# Shaping a nanobody against a DUF2249 domain

The target, a DUF2249 domain-containing protein from an Opitutaceae bacterium: MPDTTTLPEELFDARQLPCEIKRPAVIARCCQLPLGRSFIFLNGHDPVPLRRHLDQTFPGCFRWEPLACEEADSIRLRVTKTAEPVGGFGEAASFSCS

The starting nanobody (VHH): QVQLVESGGGLVQAGGTLKLSCAASGSTSGILLMAWYRQAPGKQRELVASILPVGLTEYADSVKGRFTISKDNAENTLYLRMNSLKPEDTAVYYCKAYVLRRGRVYSYWGQGTQVTVSS

Modelled complex:
Amino acid sequence: MPDTTTLPEELFDARQLPCEIKRPAVIARCCQLPLGRSFIFLNGHDPVPLRRHLDQTFPGCFRWEPLACEEADSIRLRVTKTAEPVGGFGEAASFSCS
Amino acid sequence: QVQLVESGGGLVQAGGTLKLSCAASGSTSGILLMAWYRQAPGKQRELVASILPVGLTEYADSVKGRFTISKDNAENTLYLRMNSLKPEDTAVYYCKAYVLRRGRVYSYWGQGTQVTVSS
């Protein structure tokens, strides 16, 4: 299970990203992960639509775990790649702010 | 630091085609994604298209089916092929790169290239 997570997890601070680019930026970061590795997603809110989109686009490939966050206006989520994405990419999507 | 230089803009008749280029140089490692934005006179800069290193693309609804974003990773050059151009596509087109560095996301803009579509 987490034996591939012994390396330091890198932070991805998404709070300054414009909302229209946030989805593709997070997808890019997730796809760059080696299998079994994680990063820490720092955001101003729980990105429920983004998490749902990733689960629909990459079924079974990523796990999202809430973490404690000392910053009152922020959340932290651990994102782990649990399987390599397969199939076709390129589905066009409208961006939405959350 | 990443430097972005756009080219390929110009004047074209409605229905025409242009291909924009954006050459990236400098510290290009860590680029998460690249995108094209545009800004029409009196309007806010808007996202037109983005491309991920894995080849996933996204487009604004107004340009779907007409514009194609692509990237030559060997040349670090981003492209935007614009077909079936309309007068409402008239804008300054900007290349943007988003770079993850030590947990923070930085962004870099090019200087822009003018596209003018005459009716």
């Amino acid at each position: 299970m987490p034996d591939t997570t012994t390396l330091p997890e890198e932070l991805f601070d998404a709070r300054q990203l414009p909302c229209e680019i946030k989805r593709p930026a997070v997808i890019a970061r997730c796809c760059q992960l080696p299998l079994g590795r994680s990063f820490i997603f720092l955001n101003g809110h729980d990105p429920v639509p983004l998490r749902r989109h990733l689960d629909q686009t990459f079924p079974g490939c990523f796990r999202w775990e809430p973490l404690a966050c000392e910053e009152a206006d922020s959340i932290r989520l651990r994102v782990t790649k649990t399987a390599e994405p397969v199939g076709g990419f390129g589905e066009a999507a409208s961006f939405s702010c959350s | 630091q990443v430097q972005l230089v756009e080219s390929g803009g110009g004047l074209v008749q409605a229905g025409g085609t242009l291909k924009l280029s954006c050459a990236a140089s400098g510290s290009t490692s860590g680029i998460l994604l690249m995108a094209w934005y545009r800004q029409a006179p009196g309007k806010q800069r808007e996202l037109v298209a983005s491309i991920l290193p894995v080849g996933l693309t996204e487009y604004a609804d107004s340009v779907k089916g007409r514009f194609t974003i692509s990237k030559d990773n060997a040349e670090n050059t981003l492209y935007l092929r614009m077909n079936s151009l309309k007068p409402e596509d008239t804008a300054v087109y900007y290349c943007k790169a988003y770079v993850l560095r030590r947990g923070r996301v930085y962004s870099y803009w090019g200087q822009g290239t003018q596209v003018t579509v005459s009716s």

## The site

The nanobody covers a target helix running from Arg23 to Gln32, the strand carrying Phe12 and Asp13, a loop with Leu17, Glu20 and Ile21, and the tail from Phe89 to Phe95. All three of its binding loops, CDR1, CDR2 and CDR3, take part, along with some framework. Numbering is sequential along each chain, with no antibody scheme applied.

Every structure and effect on binding here is computed, not measured. Each step makes one or more swaps in the nanobody and compares the result with the current lead, the best design so far.

## CDR2 and its surroundings

Problem: What does Thr57Ala do in CDR2?

Solution: It is expected to make little difference, so the starting design remains the current lead. Thr57 has no consistent partner, and alanine only grazes the target's Ala92.

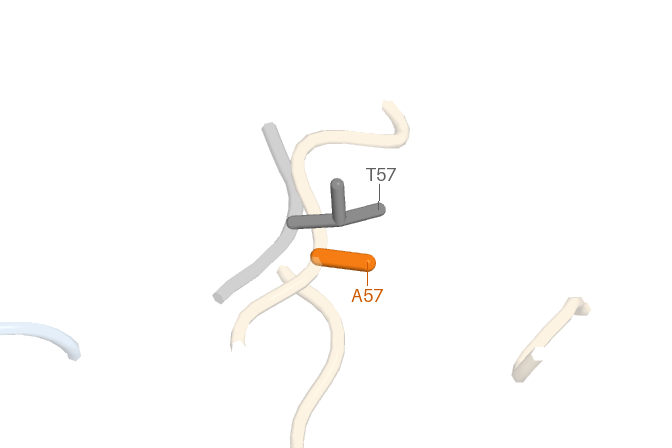
Thr57Ala, with no target residue near enough to draw; close-ups show old side chains in gray, new ones in orange and target residues in blue. Each close-up shows one of several predicted models, with close polar atoms joined by dashes; the text counts only contacts that most of the models share.

Problem: How about Pro53Gly, in the same loop?

Solution: Predicted binding hardly moves, and the swap is left behind. Proline brushes the target's Ala28 and Gln32, while glycine makes no lasting contact. Those light touches seem dispensable.

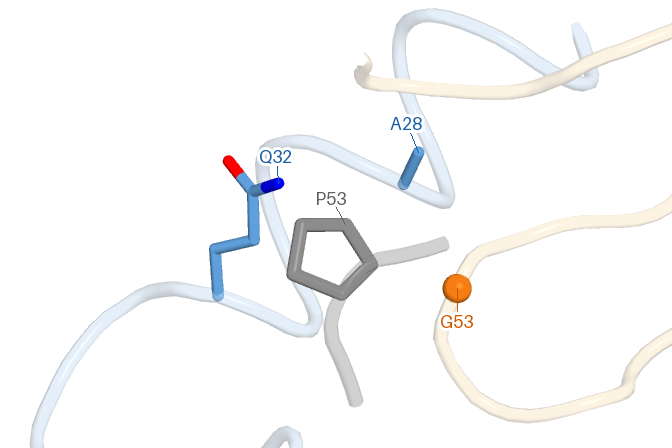
Pro53Gly beside target Ala28 and Gln32.

Problem: What happens with Val54Phe, Leu56Thr, Tyr98His and Val105Ile together?

Solution: They are expected to hurt badly, and the nanobody can no longer be placed reliably. In CDR2, Val54 meets target Cys31 and Leu56 meets Phe89. In CDR3, Tyr98 covers target Leu17 and Ile21, and Val105 covers Phe12 and Leu17. With all these nonpolar contacts altered, no single swap can be blamed.

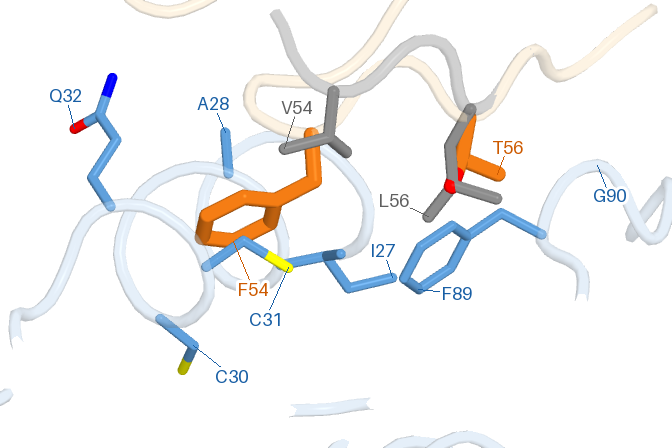
Val54Phe and Leu56Thr, overlaid on the earlier pose, near target Cys31 and Phe89.

## Around the target's Phe12 and Ile21

Problem: How do Leu32Arg, Leu56Ile, Tyr98Phe and Val105Leu fare?

Solution: A large loss of binding is predicted, with no dependable placement. CDR1's Leu32 normally sits against target Phe12, Ala28 and Arg29, so arginine could bring like charges together. The other swaps are milder chemically, but may also contribute.

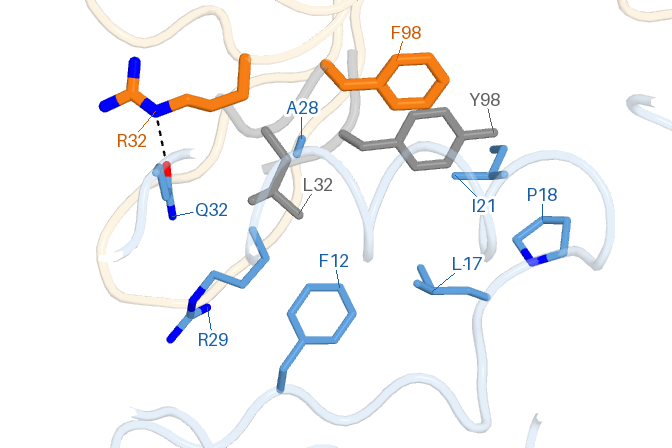
Leu32Arg and Tyr98Phe with target Phe12, Leu17, Ile21 and Arg29.

Problem: And Leu32Tyr alone?

Solution: This one swap is expected to hurt severely. The binding geometry becomes uncertain, so tyrosine's contacts are unknown. Leucine plausibly fits between the target's Phe12 and its helix in a way that a larger, rigid ring cannot.

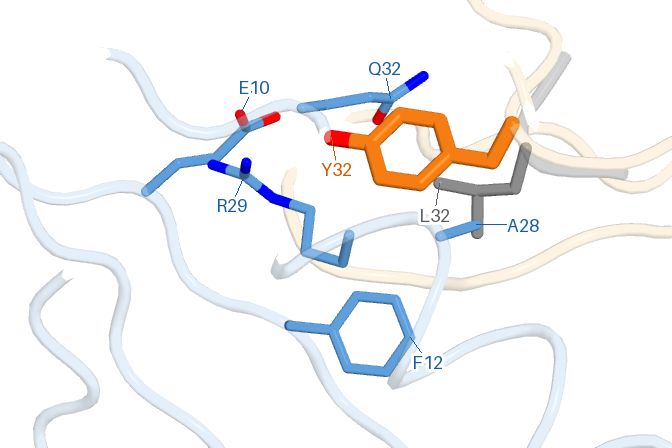
Leu32Tyr near target Phe12, Ala28 and Arg29.

Problem: What comes of Leu32Val, Ala35Leu, Tyr98Lys and Leu100Ile?

Solution: Expect them to hurt greatly; no trustworthy pose emerges. In the current lead, Ala35 just reaches target Ile21, and Leu100 joins Leu32 against target Phe12 and Arg29. Reshaping both leucines might loosen that cluster, though the added bulk at 35 and charge at 98 are suspects too.

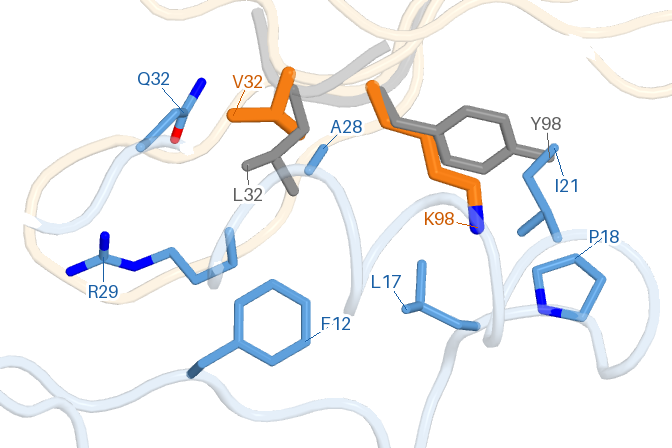
Leu32Val and Tyr98Lys, superimposed on the earlier pose, with target Phe12, Ile21 and Arg29.

Problem: What about Glu58Phe, Tyr98Val, Gly103Asn and Val105Tyr?

Solution: Predicted binding falls sharply, and the docking is unresolved. Beforehand, Glu58 rests on target Phe95, and Gly103 makes a backbone-to-backbone hydrogen bond with target Asp13. The set also shrinks one nonpolar CDR3 contact and enlarges another, leaving the cause open.

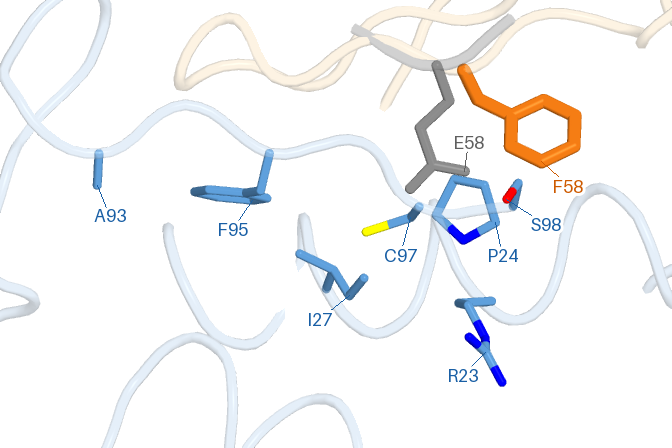
Glu58Phe near target Arg23, Pro24 and Phe95.

Problem: Where do Thr28Ile, Leu52Asp, Leu56Ile and Val105Ala lead?

Solution: They are expected to hurt a great deal, with no credible placement. The nanobody's Thr28 has no regular partner, but Leu52 lies on target Pro24, Ile27 and Ala28. Burying aspartate there could be costly, as could trimming Val105 away from target Phe12 and Leu17.

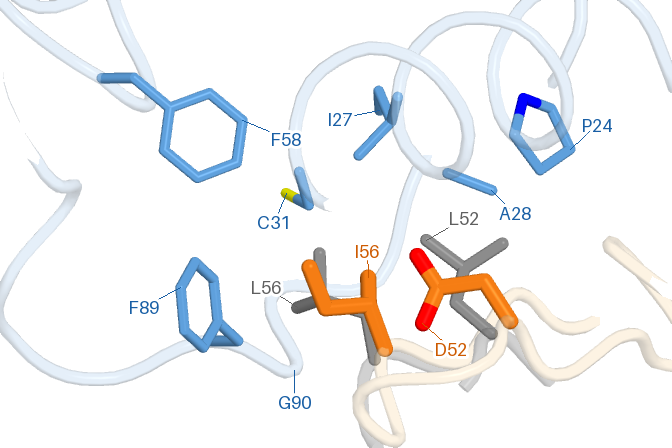
Leu56Ile and Leu52Asp, laid over the earlier pose, near target Pro24, Ile27, Ala28 and Phe89.

Problem: What does Tyr98Arg do by itself?

Solution: It is expected to hurt heavily, leaving the pose in doubt. Tyrosine offers a broad ring to the target's Leu17 and Ile21, and a flexible, charged chain is probably a poor substitute. This isolates position 98 as sensitive, without showing that it explains the earlier group results.

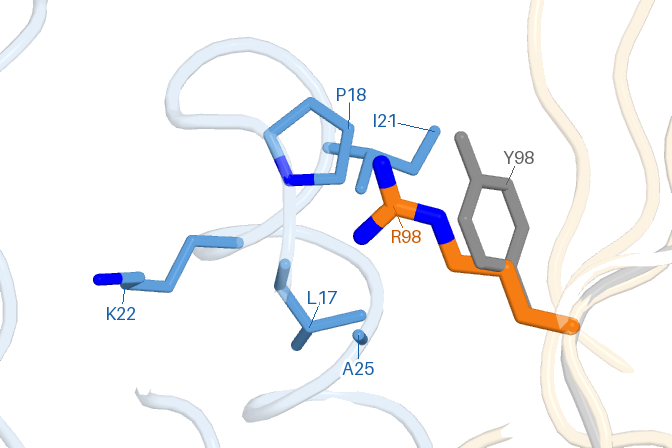
Tyr98Arg, overlaid on the earlier pose, beside target Leu17, Pro18 and Ile21.

## Along the target's helix

Problem: What follows from Leu52Ser in CDR2?

Solution: It is expected to help, and this variant becomes the current lead. Leucine touches target Pro24, Ile27 and Ala28; serine keeps only Ala28, while the nanobody's Glu58 now reaches Pro24. A small, uncharged side chain may let CDR2 settle more comfortably against the helix.

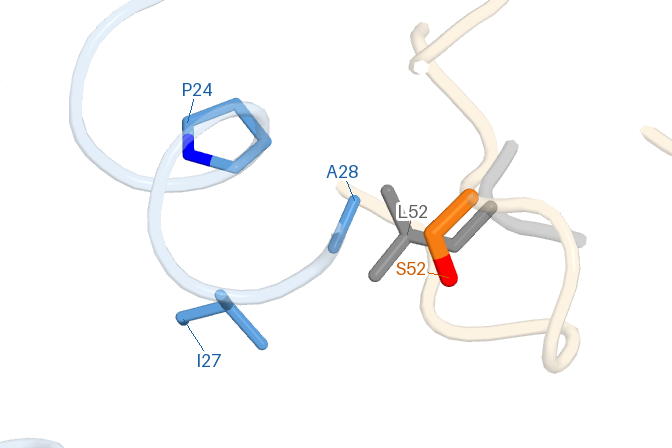
Leu52Ser facing target Pro24, Ile27 and Ala28.

Problem: Does Thr57Ser change anything?

Solution: No real change is expected, and the current lead stands. A glancing contact with target Ala93 gives way to one with Gly90. As with alanine, position 57 looks peripheral.

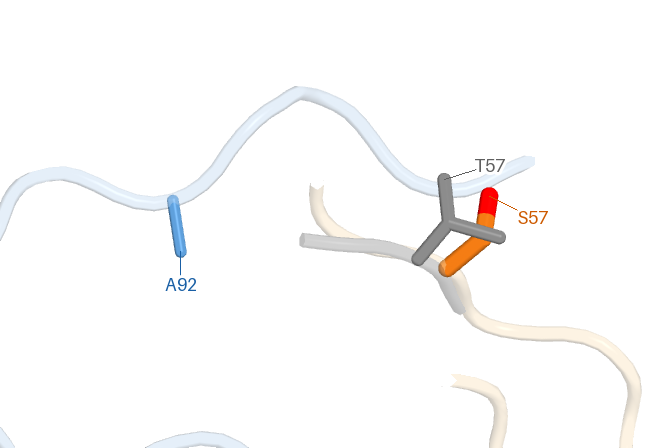
Thr57Ser near target Ala92.

Problem: How do Ala35Phe, Thr57Asn, Tyr98Leu and Gly103Met work out?

Solution: The set is expected to hurt badly, and its position on the target is uncertain. Ala35 and Tyr98 both border target Ile21, so moving the aromatic bulk from 98 to 35 may spoil the fit. Methionine might also strain the CDR3 backbone where it bonds to target Asp13.

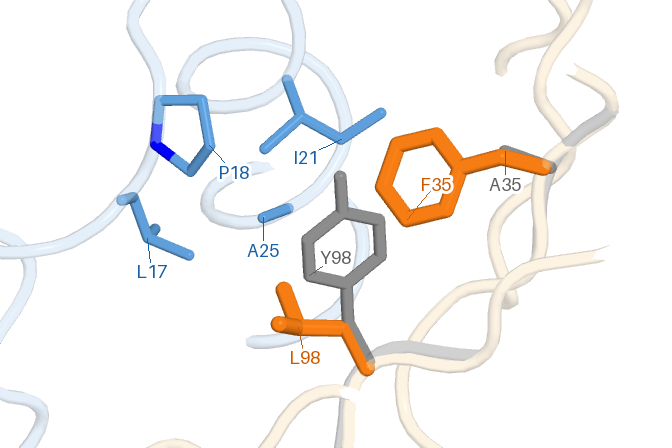
Tyr98Leu and Ala35Phe, set on the earlier pose, with target Leu17, Ile21 and Ala25.

Problem: What is the effect of Ala35Val, Val54Ile, Tyr98Met and Val105Glu?

Solution: They are expected to hurt, though less drastically. Val35 presses closer to target Ile21, and Ile54 to Cys31 and Phe89. However, Met98 keeps Ile21 but loses Leu17, and Glu105 leaves Phe12 and only skims Leu17. The nanobody's Leu56 loses target Phe89, and Gly103 loses its bond to Asp13. The losses apparently outweigh the gains.

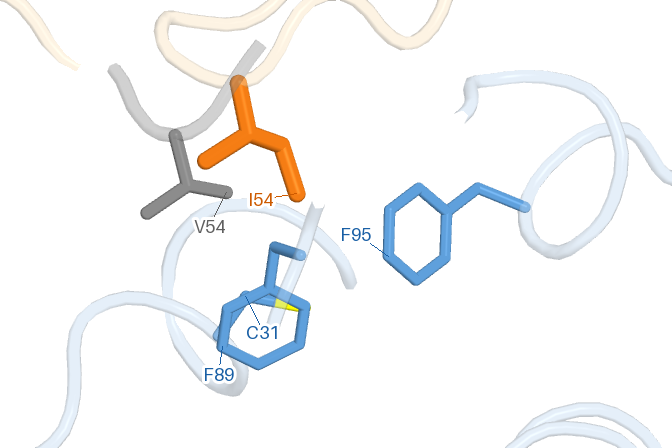
Val54Ile near target Cys31, Phe89 and Phe95.

Problem: What about Val54Gln on its own?

Solution: This swap is expected to help and joins Ser52 in the current lead. Valine by now only brushes the target's Cys31 and Phe89, whereas glutamine rests against both. Its longer chain probably spans the gap while leaving the amide near water. Isoleucine also reached both, but its companion swaps obscure its effect.

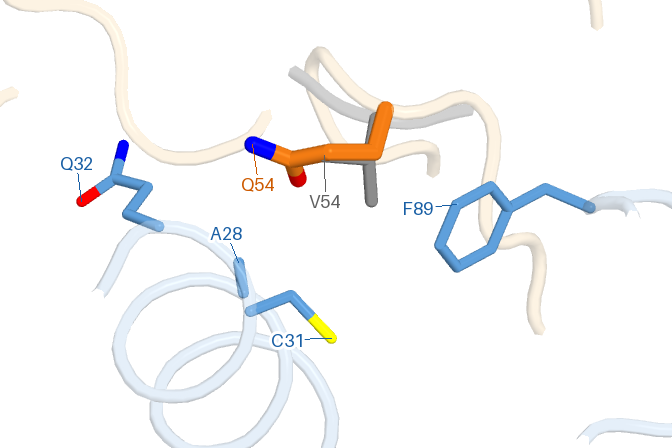
Val54Gln with target Ala28, Cys31, Gln32 and Phe89.

Problem: How does the combination of Ser50Gln, Glu58Asp, Leu100Phe and Gly103Pro do?

Solution: It is expected to hurt considerably. Glu58, which now lies on target Pro24 and forms a salt bridge with Arg23, becomes a shorter aspartate that merely grazes Phe95. Gln50, like serine, makes only light contacts. Phe100 adds target Arg29, Pro103 adds Leu11 while keeping the Asp13 bond, and Arg102 reaches Glu10. Meanwhile, framework Leu47 loses target Glu20 and Ile21, and Ser52 loses Ala28. The CDR3 gains seem unable to compensate.

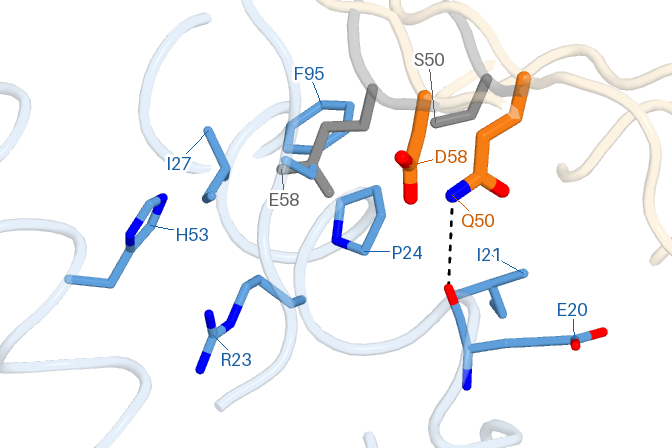
Glu58Asp and Ser50Gln near target Glu20, Ile21, Arg23, Pro24 and Phe95.

Problem: What happens with Ser52Tyr?

Solution: A steep drop in binding is predicted. Tyrosine extends from target Ala28 to Pro24 and Ile27, much as leucine did, but the nanobody shifts. Its Leu33 and Pro53 gain helix contacts, while Leu32 loses target Phe12, Leu33 loses Ile21 and Leu47 loses Glu20. Bulk at 52 appears to lever other contacts apart.

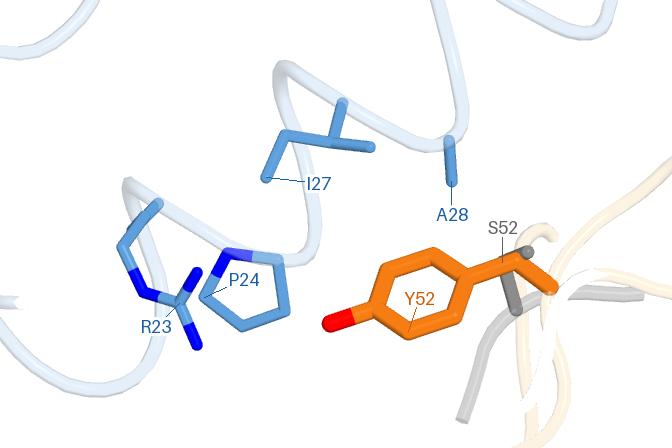
Ser52Tyr against target Arg23, Pro24, Ile27 and Ala28.

## From the target's tail to CDR1

Problem: What do Ser50Thr, Thr57Ala, Tyr59His and Arg102Ser do together?

Solution: They are expected to help, and all four enter the current lead. Tyr59 had no stable partner, but histidine sits against target Glu91 and hydrogen-bonds to it, including through backbone. Thr50 rests on target Pro24 and Phe95, where serine only grazed Ile21 and Pro24. Ala57 stays peripheral, and position 102 makes no regular contact either way.

The nanobody's Leu47 also gains target Phe95 and Glu58 gains Ala92, though Leu33 loses Ile21. A better hold on the tail is a plausible explanation, but no single swap can take the credit.

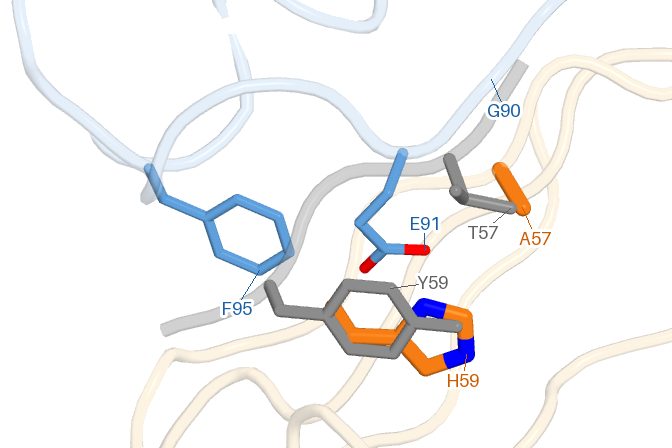
Tyr59His and Thr57Ala beside target Gly90, Glu91 and Phe95.

Problem: How does Glu58Leu compare?

Solution: It is expected to leave binding about level, so glutamate stays. Both side chains touch target Pro24 and Phe95; leucine trades Ala92 for Glu91, and the nanobody's Leu33 regains Ile21. In this design, reach seems to matter more than charge at 58.

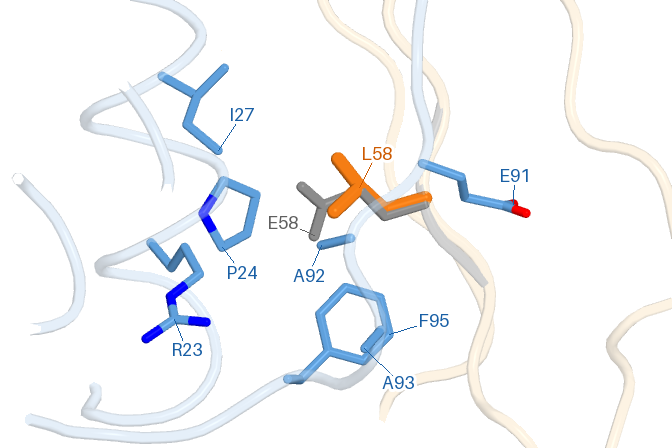
Glu58Leu among target Arg23, Pro24, Glu91, Ala92 and Phe95.

Problem: What does Leu33Asn do in CDR1?

Solution: It is expected to hurt severely, and no reliable pose remains. Leucine covers the target's Pro24 and Ala25. A shorter, polar amide would probably find few hydrogen-bond partners on that nonpolar surface.

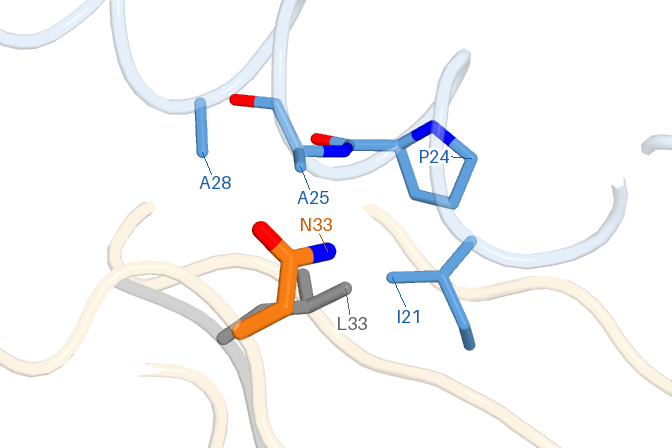
Leu33Asn near target Ile21, Pro24, Ala25 and Ala28.

## The whole interface

The best design overall carries Ser50Thr, Leu52Ser, Val54Gln, Thr57Ala, Tyr59His and Arg102Ser. Its interface is modelled with confidence, and it is predicted to bind far better than the start.

Its sequence: QVQLVESGGGLVQAGGTLKLSCAASGSTSGILLMAWYRQAPGKQRELVATISPQGLAEHADSVKGRFTISKDNAENTLYLRMNSLKPEDTAVYYCKAYVLRSGRVYSYWGQGTQVTVSS

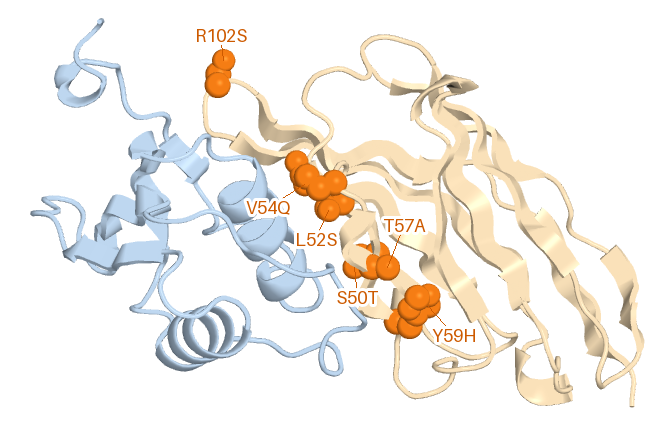
The final complex, with the target in pale blue, the nanobody in pale orange and side chains that differ from the start as orange spheres.

## What this target wants

The predictions favor keeping the nanobody's nonpolar core: Leu32 against target Phe12 and the helix, Leu33 on Pro24 and Ala25, and Tyr98 on Ile21. Single swaps support each, warning against tyrosine at 32, asparagine at 33 and arginine at 98. Leu100 and Val105 around target Phe12, Gly103 bonded to Asp13, and Leu56 on Ile27 and Phe89 also look worth keeping, though they were only changed in groups. The framework adds Leu47 against target Glu20, Ile21 and Phe95, and a hydrogen bond from Tyr37 to Glu20.

In CDR2, the predictions favor a small serine at 52 and a glutamine at 54 that reaches target Phe89. Thr50 and His59, introduced within one set, engage the tail at Phe95 and Glu91. Position 58 accepts glutamate or leucine, and 53 and 57 tolerate small residues. Avoid bulk at 52, and be wary of reshaping several core contacts at once: a side chain that touches more of this target can still make the whole nanobody fit less well.